A helical minibinder against TabA

The binder covered a patch of the toxin-antitoxin biofilm protein TabA, from Lentisphaerota, where several strands and their neighboring loops present a mixture of aromatic, aliphatic and charged side chains. The starting design, 94 residues long, met this surface with its first two helices and the loop between them.

Target sequence: MIYDSLSNTSSYPLGPAFRKAVEFLRSLNAGTPTGRHEIDGDKLYANVMEYETQEAAPVQYEVHRKYADLQALITGSETLFARSADGLAVESPYNAEKDCAFLAAPANRGDVKLLLEPGNFALLFPQDAHMGKGAGIRGAGKLKKAVVKIALDALKQ

Starting binder sequence: QLRRLKGSGPAAAAINALLDWYSSFTDYYYGDDFYERAARKAVARQLRRLLAQNISAEDARYARQVLRELRQEDEEQQRRQRSSDDERRRRRRQ

Modelled complex:
């Protein structure tokens, strides 16, 4: 996983799809419509969403197989819980239509807390088990967020 | 439905926290069966883990009540899926 400021994206030579994804993130504002945004067909699209965070810790993590997640806040803040998927039990098997599986959170979670706020990002690969919706720096509250889905073969890893 | 449940026994705070997590998780995915089922599996696992501990009879009743509600939601979801499948089969015949 990568967790950094959007001002440092040029430090990551991840190819043209990543650069387009960053350009999309830089274009966002509070007025950007929620829902799916096409950027480059199935290679690159974004989900823009609004929800409320809460103090509760995660009891499961999600993983993806086809796409990397580039996550950034438009407004508000969020704690994103992340760890290696290694050794985690599959609880909900992979669904190809959703590009998603769920892994059980163990009693000792072993995750890190990534504070997302406007101006930074998290980039999550298939090995990065993660769960958002955690309260941010000012406690639980409303947010607006973009998740850009980048096809792994477009990242030239 | 599950948001209505609230217990008052010593382990009830842990059960209530699971339900709070469930509500937060499912609010975004409202109406998506895959995500809602995944959330119910996670809550059910934690409740079974709690029931394997030496907890009070009151808290065990509360945990089992939540498990019953989760099962009822799974059954209702399966009924909706079967109804939708039956409609698609009728349309393909006509």

All structures here were models of the target and binder together, and all outcomes were predictions drawn from them, not measurements. Each design was made from the best one so far, called the template, and compared with it.

The first design put tryptophan in place of Phe25 and glutamine in place of Tyr29, both on the binder's first helix. Phe25 had rested against the target's Phe102 and Met131, while Tyr29 only grazed its Glu62 and Lys133. Predicted binding was much weaker, and no reliable pose emerged. The larger indole may have crowded a site that fitted phenylalanine, but the two substitutions could not be judged separately.

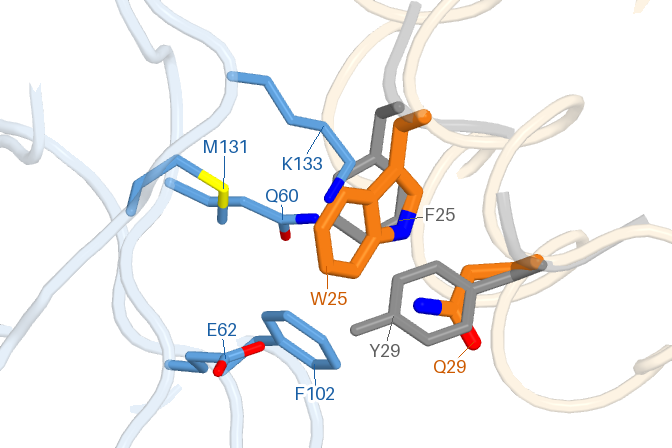
Tryptophan in place of Phe25 and glutamine in place of Tyr29, overlaid on the template's pose near target Glu62, Phe102, Met131 and Lys133, with old side chains gray, new ones orange and target residues blue. Only one of the repeated predictions is pictured each time, with dashes for its possible hydrogen bonds; the text follows the consensus of the predictions, so the two can differ.

On the second helix, lysine went in place of Ala42 and valine in place of Arg45. The alanine had touched the target's Gln60. The arginine had formed a salt bridge with target Glu91, lain against Ala104, and hydrogen-bonded to the backbone of Val59 and Ala105. Computed binding went down sharply, and the binder could not be placed with confidence. Valine can make none of those polar contacts, and lysine may have been too long for the alanine's space; either could account for the loss.

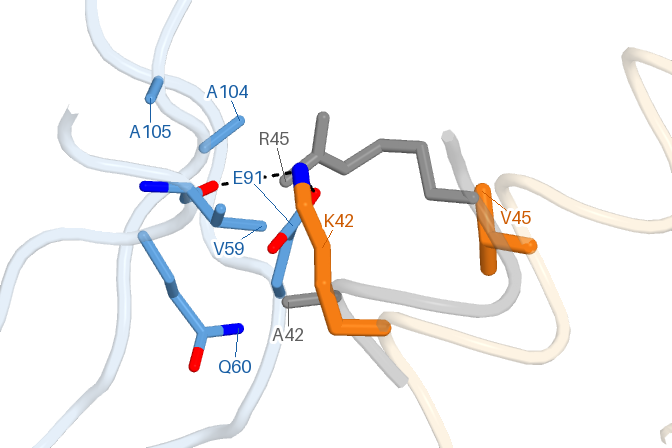
Lysine in place of Ala42 and valine in place of Arg45, with target Val59, Gln60, Glu91, Ala104 and Ala105.

Next came glutamine in place of Phe34, a second-helix residue that nestled among the target's Asn95, Lys98, Cys100 and Phe102. This design scored far below the template and had no dependable pose. A flexible, polar amide was probably a poor replacement for a flat hydrophobic ring in that recess.

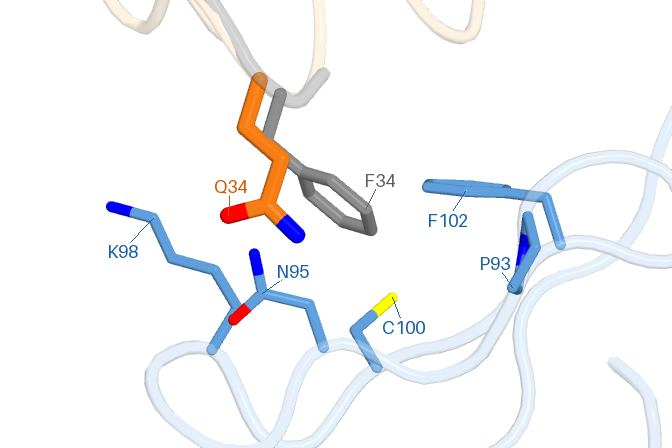
Glutamine in place of Phe34, overlaid on the template's pose beside target Asn95, Lys98, Cys100 and Phe102.

Glutamine in place of Phe34 was then combined with serine in place of Trp21, whose ring on the first helix covered target Val59 and Gln60. The pair was computed to be highly unfavorable, again without a convincing pose. Since the glutamine had done as much alone, this said little about position 21.

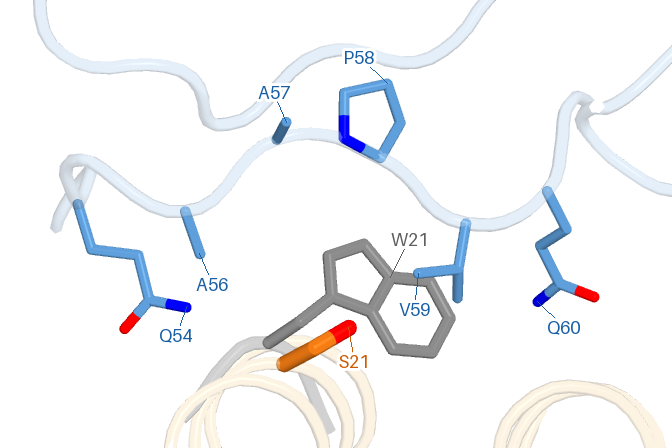
Serine in place of Trp21, overlaid on the template's pose near target Gln54, Val59 and Gln60.

In the loop between the helices, tyrosine was tried in place of Asp32, which formed a salt bridge with the target's Lys98. The design was far inferior by the score, and its placement was uncertain. Losing the charge pair was the likeliest reason, although a bulky ring might also have disturbed the loop.

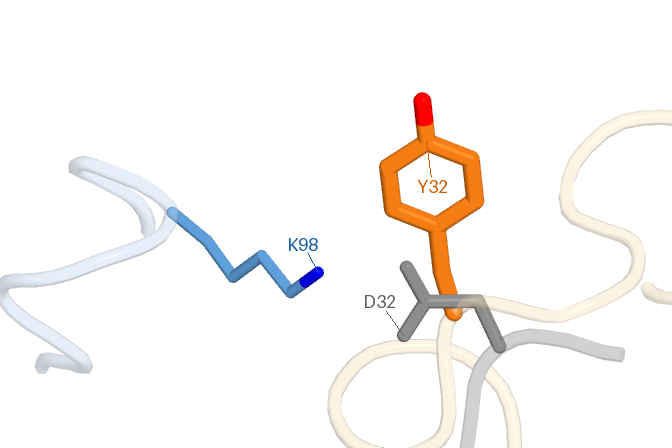
Tyrosine in place of Asp32, overlaid on the template's pose next to target Lys98.

Another design had arginine in place of Gln46, which leaned on target Val59 from the second helix. Predicted binding was much stronger, and this became the template. The arginine kept the contact with Val59, and the binder's Ala42 now reached that valine too. The helix may have seated more closely, but so modest a change in contacts did not fully explain the size of the gain.

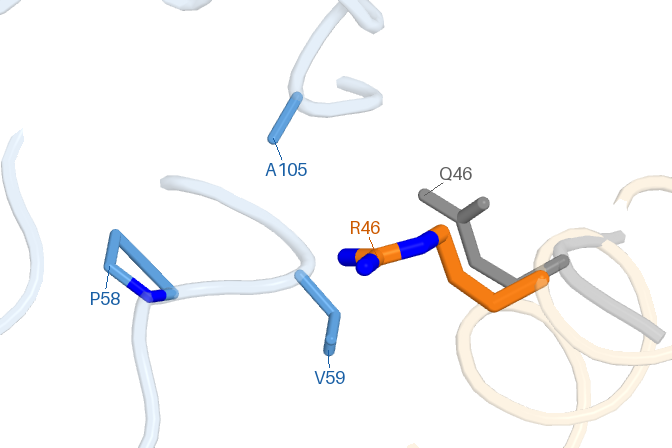
Arginine in place of Gln46, with target Pro58, Val59 and Ala105.

One turn farther along, lysine went in place of Arg49, which just brushed the target's loop at Ala105, Pro106 and Ala107. Computed binding was about the same, and the template was kept. The lysine made no lasting contact, and a hydrogen bond that the template made from binder Lys41 to the backbone of target Glu91 disappeared. Neither interaction seemed to contribute much.

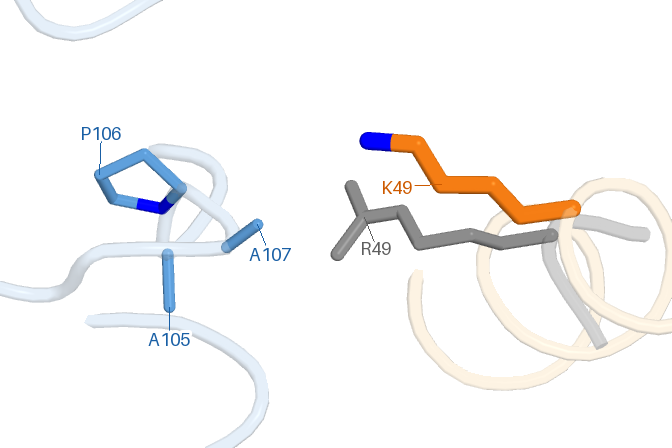
Lysine in place of Arg49, with target Ala105, Pro106 and Ala107.

Arginine in place of Lys41 was paired with serine in place of Ala42. The lysine had lain along target Glu91 and bonded to its backbone, and the alanine had fitted against Val59 and Gln60. The design scored far below the template. Arg41 hardly reached the target, while Ser42 hydrogen-bonded to Glu91 and the Val59 backbone. Some contacts appeared elsewhere, but binder Arg45 lost its own bond to that backbone and its contact with Ala104. The serine may have competed with Arg45, trading a well-placed interaction for poorer ones, though it was not tested alone.

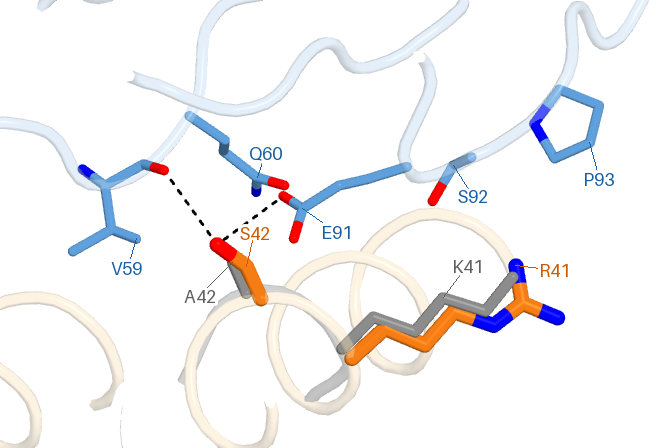
Serine in place of Ala42 and arginine in place of Lys41, with target Val59, Gln60, Glu91 and Ser92.

Histidine was then tried in place of Phe34, the ring lodged between target Asn95, Lys98, Cys100 and Phe102. Predicted binding was far weaker, with no trustworthy pose. Histidine is aromatic but smaller and more polar, so, taken with the glutamine result, this suggested that the site needed hydrophobic surface as well as flatness.

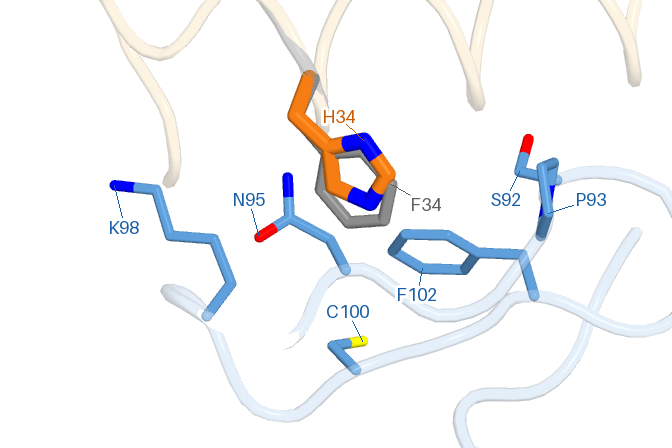
Histidine in place of Phe34, with target Asn95, Lys98, Cys100 and Phe102.

On the first helix, glutamine went in place of Leu18, which lay at the very edge of target Val59. The design scored level with the template and was not adopted. The glutamine made only glancing contact with Ala57 and Val59 of the target, as befitted a position on the rim of the interface.

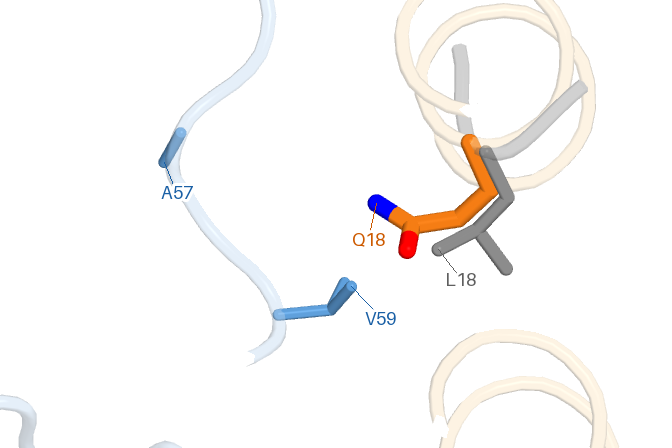
Glutamine in place of Leu18, with target Ala57 and Val59.

Lysine in place of Arg37 altered a second-helix residue that had no sustained contact with the target. The substitution was computed to be neutral, and the template stood. The lysine also stayed clear of the target and preserved the charge, so there was little to change.

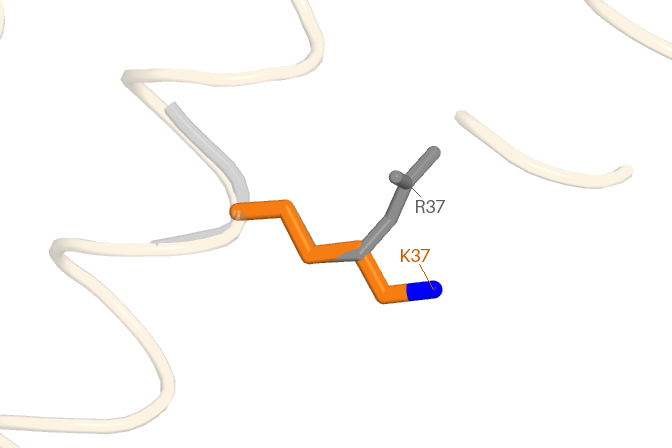
Lysine in place of Arg37, with no target residue near enough to be drawn.

Arginine was next put in place of Tyr35, whose ring on the second helix lay against target Lys98 and Phe102. Predicted binding was essentially unchanged, and the tyrosine stayed in the template. The arginine stretched over Cys100 and Phe102 but brought its positive charge close to Lys98. Binder Phe34 gained a contact with target Ser92, and Lys41 lost its backbone hydrogen bond. The arginine's long chain and flat tip may have replaced enough of the ring's packing to offset the repulsion.

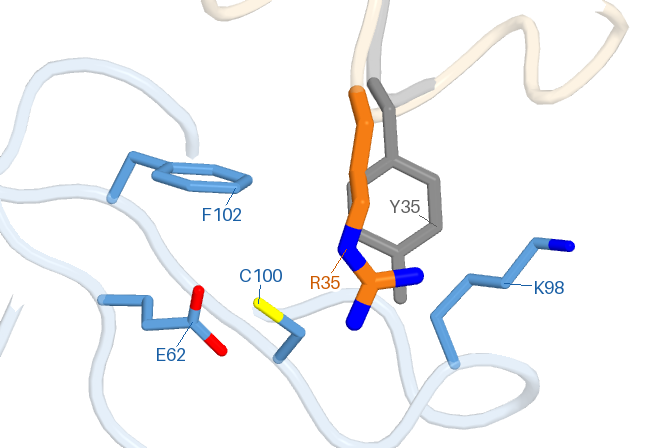
Arginine in place of Tyr35, with target Glu62, Lys98, Cys100 and Phe102.

Tryptophan in place of Phe34 came together with leucine in place of Ala42. The phenylalanine had occupied the recess beside target Phe102, and the alanine had sat against Val59 and Gln60. Computed binding went down steeply. Both new residues kept the old partners, Trp34 added target Ser92, and binder Arg46 bonded to the Val59 backbone. However, binder Lys41 came away from Glu91, and Trp21 from Gln54. The extra bulk at one or both positions may have nudged the helices out of their seat.

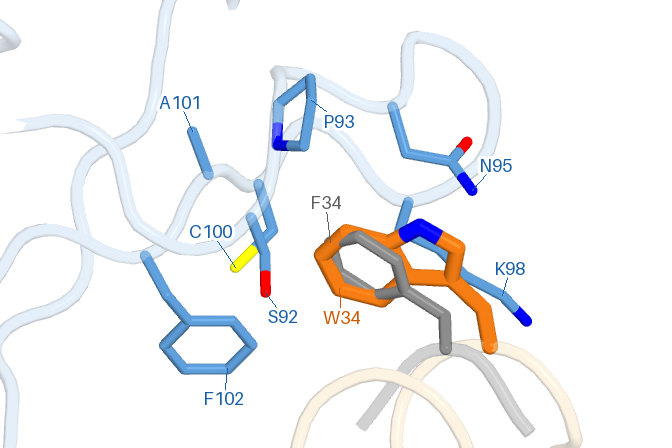
Tryptophan in place of Phe34, with target Ser92, Asn95, Lys98, Cys100 and Phe102.

Aspartate was tried in place of Tyr35, again replacing the ring that met target Lys98 and Phe102. This design was greatly inferior by the score and found no settled pose. Although a negative charge might seem to suit Lys98, aspartate was probably too short and polar to cover Phe102 as tyrosine and arginine had.

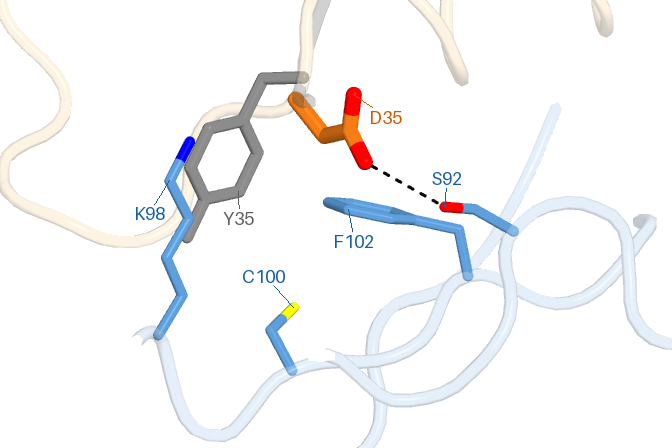
Aspartate in place of Tyr35, with target Ser92, Lys98, Cys100 and Phe102.

On the first helix, phenylalanine went in place of both Trp21 and Tyr28. The tryptophan had covered target Gln54, Val59 and Gln60, with a backbone hydrogen bond to Gln54, and the tyrosine had lain against Met49 and Tyr51. Predicted binding was stronger, and the pair was carried forward as the new template. Phe21 gave up Gln54 but held Val59 and Gln60, while Phe28 kept both partners and added target Lys133. Rings without polar groups may have fitted these surfaces more easily, though neither substitution could be credited alone.

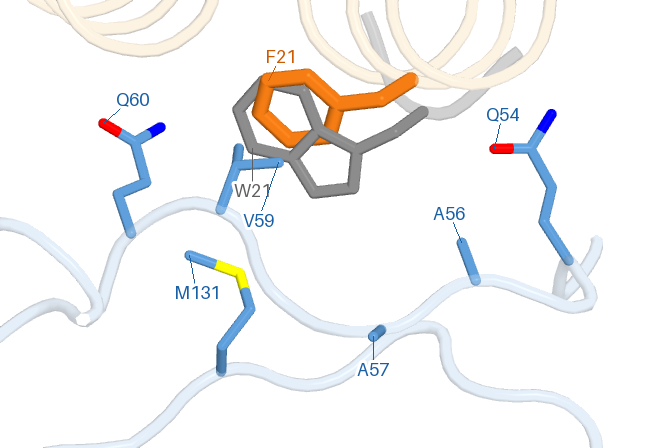
Phenylalanine in place of Trp21, with target Gln54, Val59, Gln60 and Met131.

Leucine in place of Asp20 was combined with lysine in place of Tyr35. The aspartate, on the first helix, had only skimmed target Gln54, and the tyrosine had contacted Lys98 and Phe102. The design scored far below the template. Leu20 settled against Gln54, and Lys35 touched Cys100 and Phe102 and formed a salt bridge with target Glu62, while binder Lys41 lost its backbone bond. These contacts did not explain the drop. Lysine lacks the flat face shared by tyrosine and arginine, but the leucine could equally have been responsible.

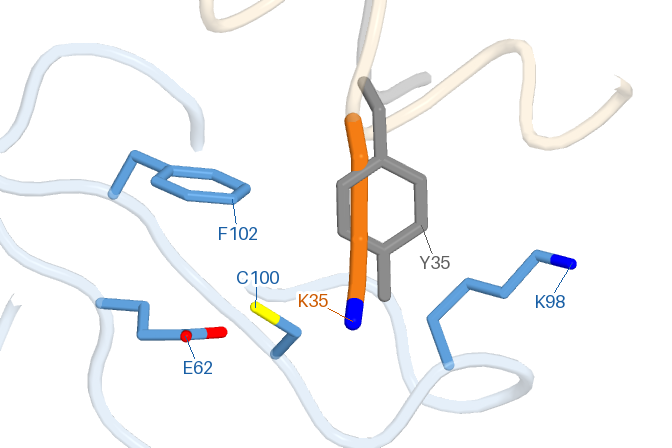
Lysine in place of Tyr35, with target Glu62, Lys98, Cys100 and Phe102.

Arginine in place of Lys41 was also tried alone, replacing the side chain that lay along target Glu91 and bonded to its backbone. Computed binding hardly moved, and the template was retained. The arginine stayed against Glu91 and hydrogen-bonded to Ser92 instead, while binder Arg49 gained a contact with target Ala107. This tolerance pointed to Ser42 as the trouble in the earlier pairing, although the template had changed in between.

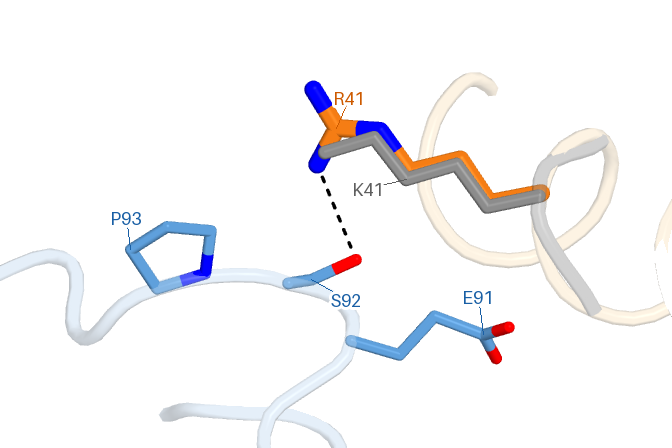
Arginine in place of Lys41, with target Glu91, Ser92 and Pro93.

The best design overall carried arginine in place of Gln46 and phenylalanine in place of both Trp21 and Tyr28. Its predicted binding was much stronger than that of the starting design, and its interface was modeled with confidence.

Final binder sequence: QLRRLKGSGPAAAAINALLDFYSSFTDFYYGDDFYERAARKAVARRLRRLLAQNISAEDARYARQVLRELRQEDEEQQRRQRSSDDERRRRRRQ

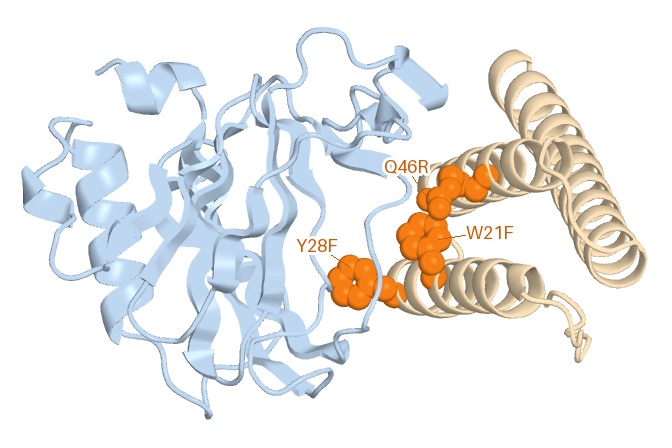
The whole final complex, with the target pale blue, the binder pale orange and the side chains that differ from the start as orange spheres.

The predictions favored a binder that surrounded the target's Phe102 with nonpolar surface, supplied by Phe25, Phe34, Tyr35 and Ala38. Position 34 did best as phenylalanine, and position 35 accepted tyrosine or arginine, both long with a flat face. Phenylalanines at 21 and 28 were favored as a pair, one over target Val59 and Gln60 and the other over Met49, Tyr51 and Lys133. Among the charged residues, the models favored aspartate at 32 opposite target Lys98 and arginine at 46 against Val59. They also supported keeping Arg45 for Glu91 and the nearby backbone, and a small alanine at 42, although those two were only changed alongside other substitutions. Position 41 took lysine or arginine, and 18, 37 and 49 tolerated the changes tried. The predictions argued against polar residues at 34, aspartate at 35 and tyrosine at 32, and, less certainly, against extra bulk at 25, 34 or 42 or a hydroxyl at 42.